Mutating a minibinder against a Rhodococcus WXG100 protein

The target is a WXG100 family type VII secretion target protein from Rhodococcus sp. ABRD24, possibly a single domain of it. The binding site runs along its helices and takes in a loop between them, mixing hydrophobic side chains with scattered acidic and polar ones.

Target sequence: MWVDQEHLRRAAPAFDGLSDDLAAARATLQLALESEGASWGSDAPGIAFEGSYLPAANSAIVALETLTRALAAVGDNLRETASVYEATDTGFGTLLGGGR

The binder has 90 residues and forms two helices joined by a loop.

Starting binder: EREEEREREEEERREKRHRKYRLLKQILREAIERLEDTLEDLPEIFDDEEEHHDHRRHRERRPIIEILMNGLQDLKDVADEVEEIIKASQ

This is the structural model for those sequences.
């Protein structure tokens, strides 16, 4: 059903695409944090909200940033693996065939 | 009259806080769903690649996959916390 080369080729773009989508999600959340300030109030309920929401939102931002980079790194790794495999076959055929 | 205005203003701030948690929850749930879908194929990639791929690239990929799985769990933990806060705020 699956062949290794086909699986690699399909998997790498999916990681790139998800990396881009998570970067966009991070940017949306970051903008929401920066653009609204203390819109939730500076009274006791607002201070309690800030104490819960800001750490959760910042943790999400950090995780999204880390995931964005790791996903892109997996995509790069899969692409490099496929390129090495293709170059080995092509280079070997060129040497043997007296290629032109 | 003035007391009614204060109550309305407090309700408005409460609604703003609730919308913030809901947006964060939505972003987290969508990211988690997309990650789970993408990573579903990942163990198969490792199993299928061993025979025909650069062993250095396999070794380099393994630590990155662990970072992905930990980050996914972190997102799930935050999403669960936000869900509980939303429930408690009503």
């Amino acid at each position: 059903m699956w062949v290794d080369q086909e699986h690699l080729r399909r998997a790498a773009p999916a990681f790139d695409g998800l990396s881009d989508d998570l970067a966009a999600a991070r940017a949306t959340l970051q903008l929401a944090l920066e653009s609204e300030g203390a819109s939730w109030g500076s009274d006791a309920p607002g201070i309690a909200f800030e104490g819960s929401y800001l750490p959760a939102a910042n943790s999400a931002i950090v995780a999204l940033e880390t995931l964005t980079r790791a996903l892109a790194a997996v995509g790069d790794n899969l692409r490099e693996t496929a390129s090495v495999y293709e170059a080995t076959d092509t280079g070997f055929g060129t040497l043997l065939g007296g290629g032109r | 009259e003035r007391e009614e205005e204060r109550e309305r203003e407090e309700e408005e701030r409460r609604e703003k806080r609730h919308r913030k948690y809901r947006l964060l929850k939505q972003i987290l749930r969508e990211a988690i769903e997309r990650l789970e879908d993408t990573l579903e194929d990942l163990p198969e990639i490792f199993d299928d690649e061993e025979e025909h791929h650069d062993h250095r690239r396999h070794r380099e990929r393994r630590p990155i996959i662990e970072i992905l799985m930990n980050g996914l769990q972190d997102l799930k933990d935050v999403a669960d916390e936000v869900e509980e806060i939303i429930k408690a705020s009503q």

All structures and binding outcomes here are computed, with no experimental affinity data behind them. Each variant is made from the best design so far and compared with it. Mutations are always in the binder, and residues of the target are labelled as such.

1. Arg13 to Glu, Arg57 to Tyr and Arg61 to Lys replace three arginines. Arg13 in the first helix forms a salt bridge with target Asp43, while the other two, in the second helix, hydrogen-bond to target Asn77. Per the model, these mutations lower affinity. Glu13 sits near target Asp43, Tyr57 has no stable contact and Lys61 only grazes target Thr81. Charge repulsion and lost hydrogen bonds may both contribute.

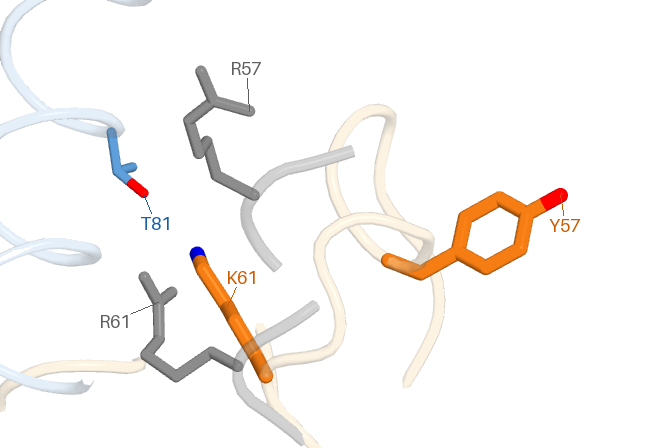
Arg57 to Tyr and Arg61 to Lys near target Thr81, with the old binder laid onto the new pose, old side chains in gray, new ones in orange and target residues in blue. Each close-up shows one of several predicted models, with close polar atoms joined by dashes; only those that persist from model to model count as bonds in the text.

2. Arg17 to Leu changes a residue that hydrogen-bonds to the backbone of target Trp40 and lies against target Trp40, Pro45 and Phe49. Leu75 to Phe enlarges one resting on target Ala63, Leu64 and Leu67. Predicted binding worsens sharply, and no reliable complex emerges. Leucine's side chain cannot donate that hydrogen bond and phenylalanine may be too bulky, but these are guesses.

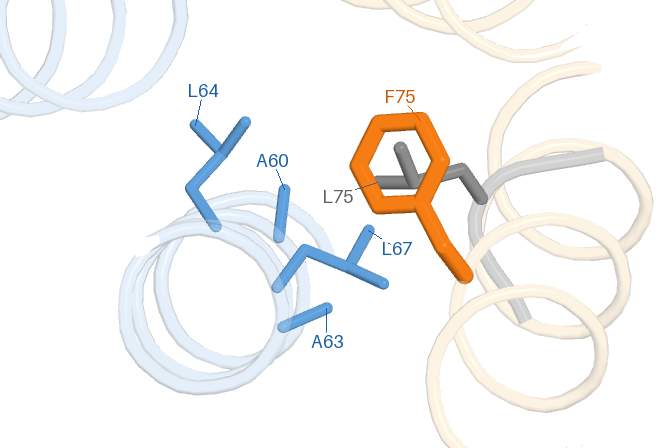
Leu75 to Phe with target Ala60, Ala63, Leu64 and Leu67.

3. This variant carries Ile45 to Asn, Arg57 to Asn and Leu68 to Phe. The old residues touch, respectively, target Leu78; Asn77, Glu80 and Thr81; and Ala70 and Leu71. Compared with the best design so far, predicted affinity is about unchanged, and the mutations are not kept. Asn45 loses contact, Asn57 retains only target Glu80, and Phe68 meets target Leu67 and Leu71. New contacts from binder Asp41 and Pro43 to target His7 may offset the losses.

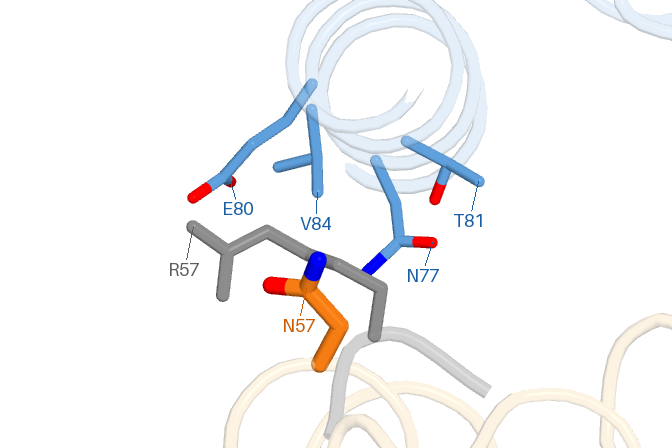
Arg57 to Asn with target Asn77, Glu80, Thr81 and Val84.

4. His53 to Phe alters a loop residue with no lasting target contact, and Ile85 to Leu one near the end of the second helix that grazes target Ser52. The variant is a keeper, predicted to bind better, and both mutations are carried forward. Phe53 lies against target Tyr85 and Thr88, Leu85 settles on target Ser52, and binder Asp54 reaches target Val84. An aromatic ring plausibly suits this uncharged patch, though either mutation could be responsible.

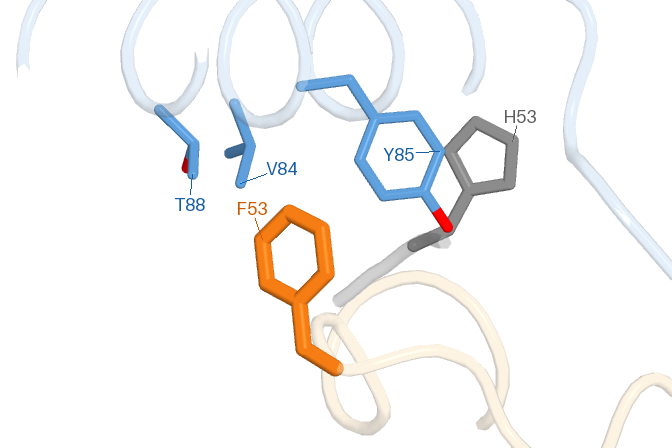
His53 to Phe with target Val84, Tyr85 and Thr88, the old binder laid onto the new pose.

5. Lys20 to Val, Ile27 to Phe and Ile67 to Val come together. Lys20 pairs with target Glu36, hydrogen-bonds to the target's Ala32 backbone and lies along its Trp40, Phe49 and Tyr53. Ile27 touches target Thr28 and Leu29, while Ile67 skims target Thr66 and Ala70. Swapped into the best design so far, these changes greatly impair modelled binding. Phe27 finds target Ala25 and Leu64, and Val67 changes little. Val20 loses both polar bonds and the contact with target Trp40, the likeliest cause.

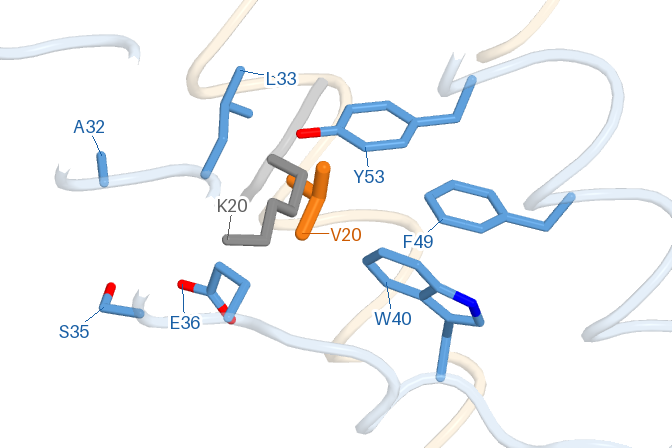
Lys20 to Val among target Ala32, Glu36, Trp40, Phe49 and Tyr53.

6. Ala31 to Glu and Arg34 to Thr fall in the middle of the first helix. Ala31 brushes target Leu22 and Leu64; Arg34 leans on target Leu18 and forms a salt bridge with target Asp21. The variant's predicted affinity decreases. Thr34 keeps only target Leu18, and Glu31 presses on target Leu22 and Ala25. Losing a salt bridge while placing an acid against nonpolar residues probably explains the drop.

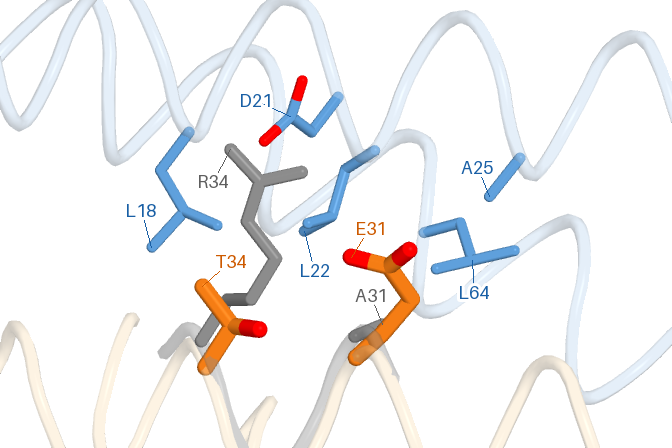
Ala31 to Glu and Arg34 to Thr with target Leu18, Asp21, Leu22 and Ala25.

7. Lys16 to Thr, Arg17 to Val and Leu24 to Phe are combined. Lys16 skims target Glu36 and Ser39, Arg17 holds the target's Trp40 backbone, and Leu24 nestles among target Leu29, Tyr53, Ala56 and Ala57. Per the model, affinity falls steeply. Thr16 remains peripheral and Phe24 adds target Ala60, but Val17 retains only target Phe49. The lost reach and hydrogen bond of arginine may outweigh any extra packing.

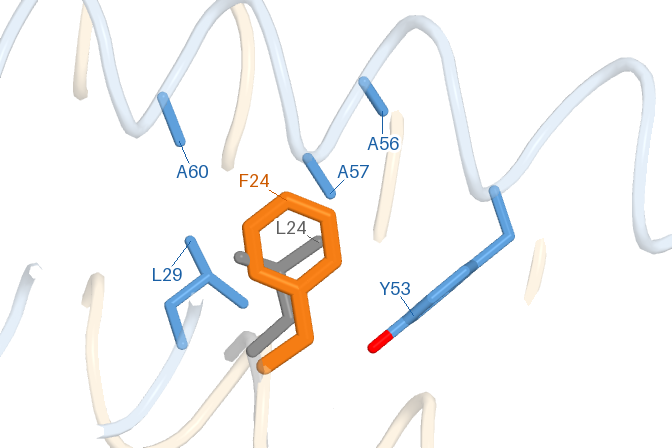
Leu24 to Phe among target Leu29, Tyr53, Ala56, Ala57 and Ala60.

8. Arg19 to His changes a residue outside the interface, and Leu75 to Lys one seated on target Ala63, Leu64 and Leu67. Binding is predicted to worsen greatly. Neither new residue holds a contact, the binder shifts, and its Leu35 and Phe53 lose target Leu22 and Tyr85 respectively. Burying a charge in a hydrophobic patch is costly, so Lys75 is the main suspect.

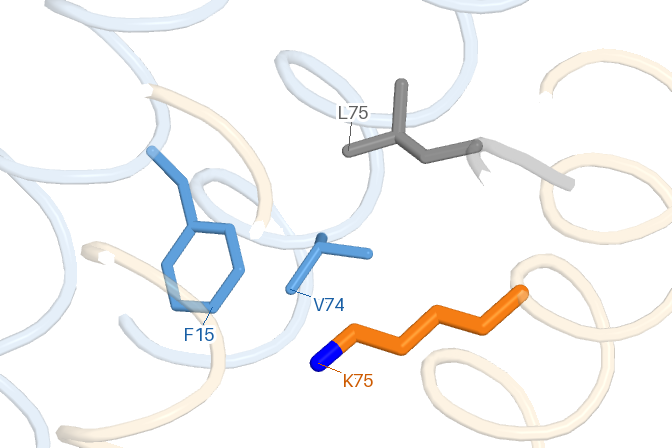
Leu75 to Lys with target Phe15 and Val74, the old binder laid onto the new pose.

9. Arg17 to Lys joins Leu35 to Met and Thr38 to Asn. Arg17 grips target Trp40, Leu35 sits among target Leu18, Leu22, Leu67 and Leu71, and Thr38 touches target Phe15 and Leu18. Against the best design so far, the variant shows a large predicted loss of affinity. Lys17 keeps only target Phe49, Met35 loses target Leu18, and Asn38 loses target Phe15. Positive charge alone does not preserve the contacts at position 17, and these seemingly mild changes may add up.

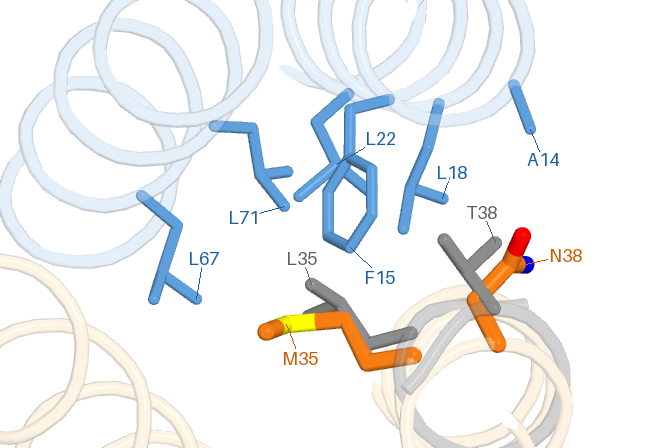
Leu35 to Met and Thr38 to Asn with target Phe15, Leu18, Leu22, Leu67 and Leu71.

10. Leu24 to Ile, Arg34 to Pro and Leu42 to Lys span the first helix. The old residues engage, in order, the pocket by target Tyr53, target Leu18 and Asp21, and target Phe15. This variant is dropped, as it is predicted to bind far worse. Ile24 touches only target Ala57, Pro34 loses the salt bridge, and Lys42 lies against target Ala11 and Phe15. Proline may distort the helix, which would fit binder Leu35 losing target Leu18 and Leu22.

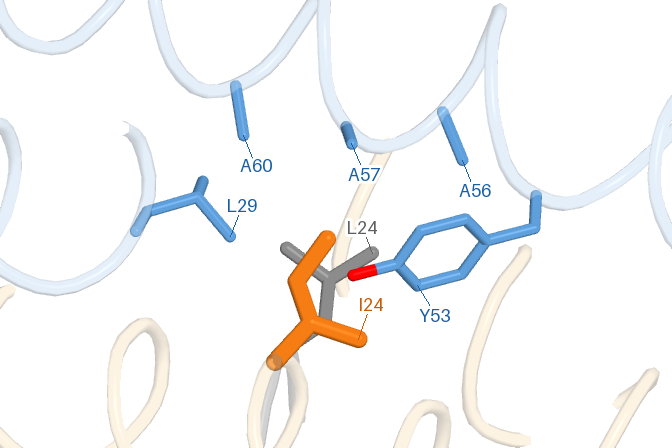
Leu24 to Ile with target Leu29, Tyr53, Ala56 and Ala57.

11. Arg13 to Glu and Arg34 to Glu reverse two charges. Arg13 now rests on target Trp40, and Arg34 pairs with target Asp21. Introduced into the best design so far, the pair impairs computed binding. Glu13 lies close to target Asp43 and Glu34 close to target Asp21. Glu34 still touches target Leu18, so repulsion is a likelier cause than poor fit.

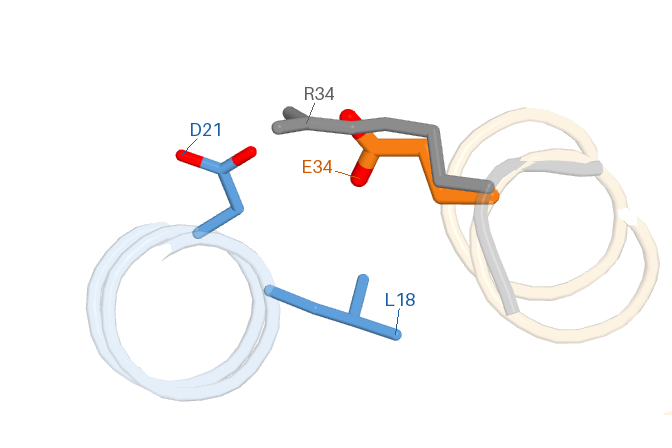
Arg34 to Glu beside target Leu18 and Asp21.

12. Leu24 to Glu changes the residue between target Leu29, Tyr53, Ala56 and Ala57, while His52 to Met changes a loop residue currently without a stable contact. Predicted affinity decreases greatly. Met52 reaches target Met1 and Val3, but Glu24 loses target Ala56, and binder Arg17 and Arg57 lose hydrogen bonds. An acid in this largely nonpolar pocket probably unsettles the wider interface.

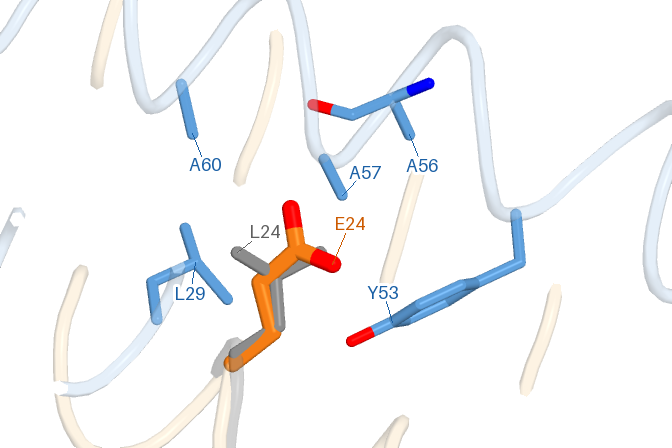
Leu24 to Glu among target Leu29, Tyr53, Ala56 and Ala57.

13. This variant has Arg34 to Lys, His52 to Ala and Ile64 to Gln. Arg34 pairs with target Asp21, His52 is unengaged, and Ile64 covers target Ala70, Ala73 and Val74. Per the model, the mutations boost affinity, and all three are carried forward. Lys34 preserves the salt bridge, Ala52 stays free, Gln64 touches only target Ala73, and binder Ile67 settles on target Ala70. The contacts do not clearly explain the gain.

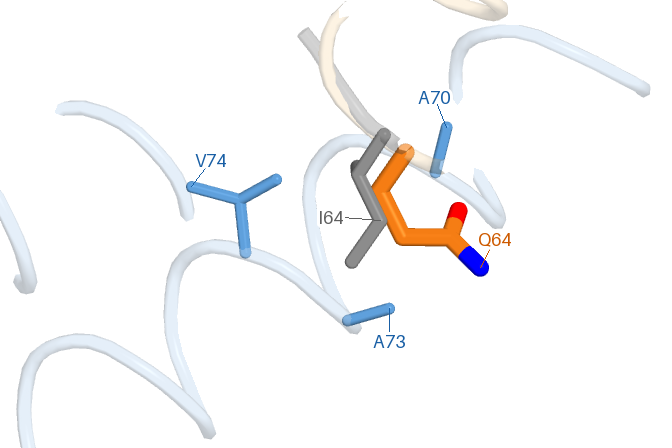
Ile64 to Gln with target Ala70, Ala73 and Val74.

14. Leu24 to Tyr, Leu39 to Ile and Val82 to Phe are tested together. Leu24 occupies its pocket, Leu39 touches target Phe15, and Val82 grazes target Ala56. Predicted binding worsens. Tyr24 hydrogen-bonds to the target's Leu29 backbone, and Phe82 covers target Tyr53, Ala56 and Ala57. However, Ile39 loses contact, and binder Arg57 and Arg61 lose their hydrogen bonds to target Asn77. The larger rings may gain local contact at the expense of the fit elsewhere.

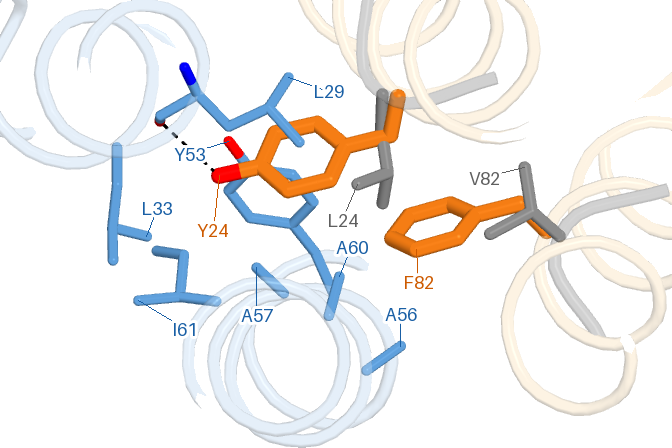
Leu24 to Tyr and Val82 to Phe with target Leu29, Tyr53, Ala56, Ala57 and Ala60.

15. Leu24 to Tyr comes with Ile27 to Thr and Glu49 to Tyr. Leu24 and Ile27 both touch target Leu29, while Glu49 in the loop has no steady partner. Compared with the best design so far, predicted affinity is far lower. The binder docks differently, with Tyr24 by target Glu36, Ser39 and Trp40, and Tyr49 by target Ala11, Phe15 and Leu78. Thr27 keeps its partners. The move suggests that tyrosine fits the original pocket poorly.

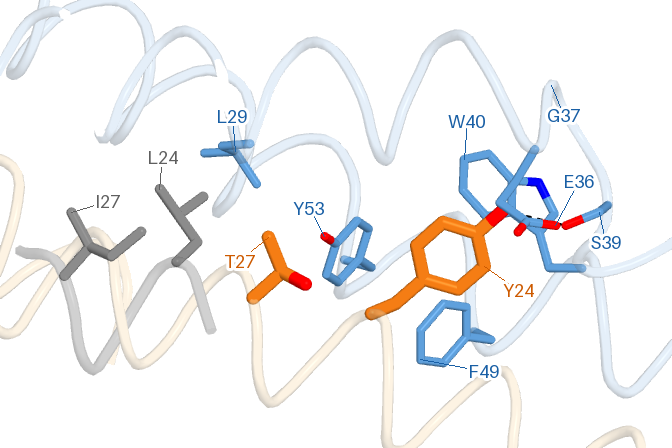
Leu24 to Tyr and Ile27 to Thr with target Leu29, Glu36, Ser39, Trp40 and Tyr53, the old binder laid onto the new pose.

16. Leu24 to Tyr, in the pocket by target Tyr53, is paired with Arg57 to His. Arg57 here bonds to target Asn77 through its backbone and forms a salt bridge with target Glu80. The variant is set aside, with far weaker predicted binding. There is no dependable pose to inspect. Since an earlier variant with Asn57 held level, crowding by Tyr24 is the more likely cause.

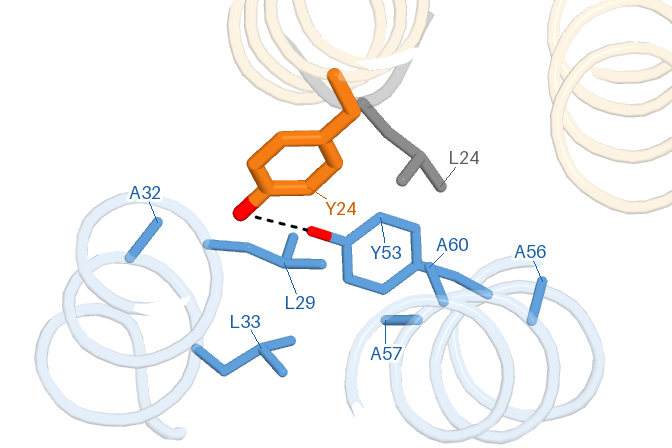
Leu24 to Tyr with target Leu29, Tyr53, Ala56 and Ala57.

17. Leu24 to Tyr accompanies Thr38 to Arg, changing both the pocket residue and one lying against target Phe15 and Leu18. Swapped into the best design so far, the pair severely impairs modelled binding. The complex is too uncertain to read contacts from. Both side chains may be too large, and arginine also brings charge to a hydrophobic surface.

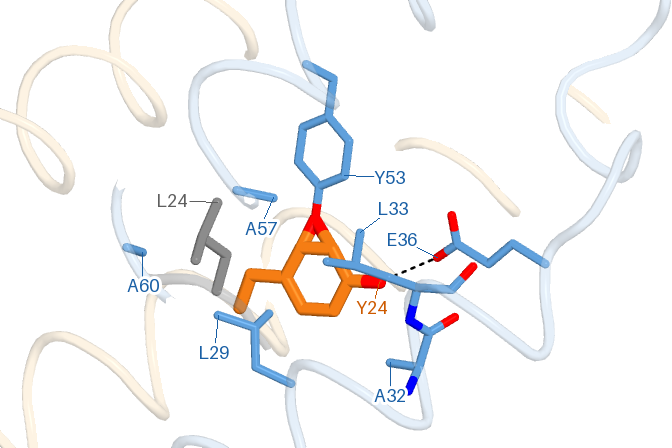
Leu24 to Tyr with target Leu29, Ala32, Leu33, Tyr53 and Ala57.

18. Leu24 to Tyr is combined with Arg29 to Lys. Leu24 contacts target Leu29, Tyr53, Ala56 and Ala57, whereas binder Arg29 has no stable target contact. Predicted affinity decreases greatly, and no trustworthy pose is found. With the other mutation conservative and outside the interface, this is the strongest hint that tyrosine is too bulky for position 24.

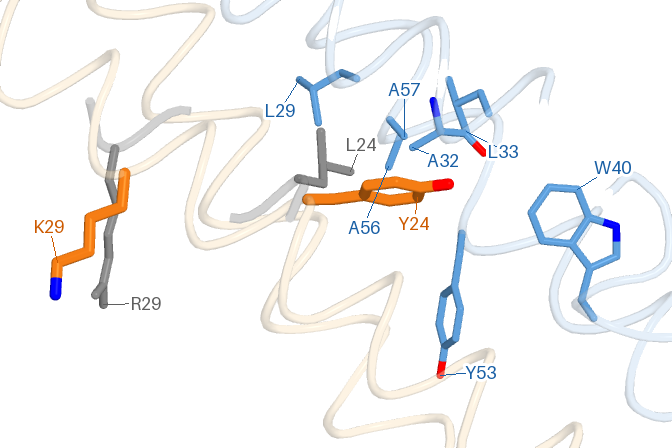
Leu24 to Tyr and Arg29 to Lys, with target Leu29, Trp40, Tyr53, Ala56 and Ala57.

The best design overall is variant 13, which carries Arg34 to Lys, His52 to Ala, His53 to Phe, Ile64 to Gln and Ile85 to Leu. It is predicted to bind far better than the starting design, and its interface is modelled with confidence.

Final binder: EREEEREREEEERREKRHRKYRLLKQILREAIEKLEDTLEDLPEIFDDEEEAFDHRRHRERRPQIEILMNGLQDLKDVADEVEELIKASQ

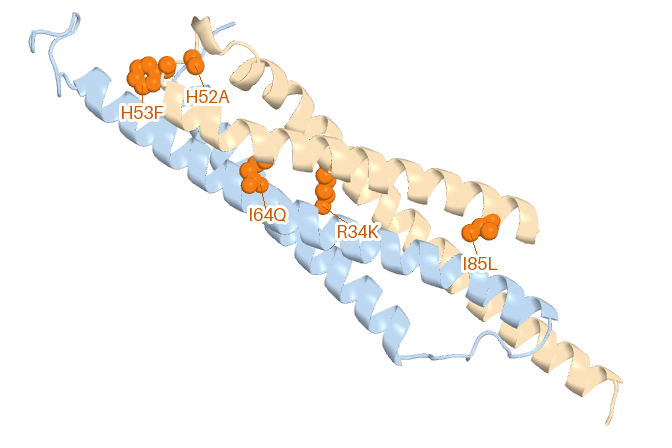
The final complex, with the target in pale blue, the binder in pale orange and side chains that differ from the start as orange spheres.

Because every variant combines mutations, preferences at single positions remain inferences. The predictions favor a hydrophobic core of moderate-sized side chains: binder Leu24 by target Leu29 and Tyr53, Leu35 among the target's leucines, and Leu75 on target Ala63, Leu64 and Leu67, with Thr38, Leu39 and Leu42 covering target Phe15.

Around this core they favor long, positive side chains: Arg13 by target Asp43, Arg17 on the target's Trp40 backbone, Lys20 by target Glu36, and Lys or Arg at position 34 by target Asp21. Binder Arg57 and Arg61 bond to target Asn77, although position 57 appears more forgiving. At the edges, Phe53 against target Tyr85 and Leu85 against target Ser52 are favored as a pair.

The predictions argue against acids facing the target's aspartates, charges or aromatic rings at binder positions 24 and 75, proline within the first helix, and replacing Arg17 or Lys20. Extra contacts are no gain in themselves, especially when they come at the cost of established ones.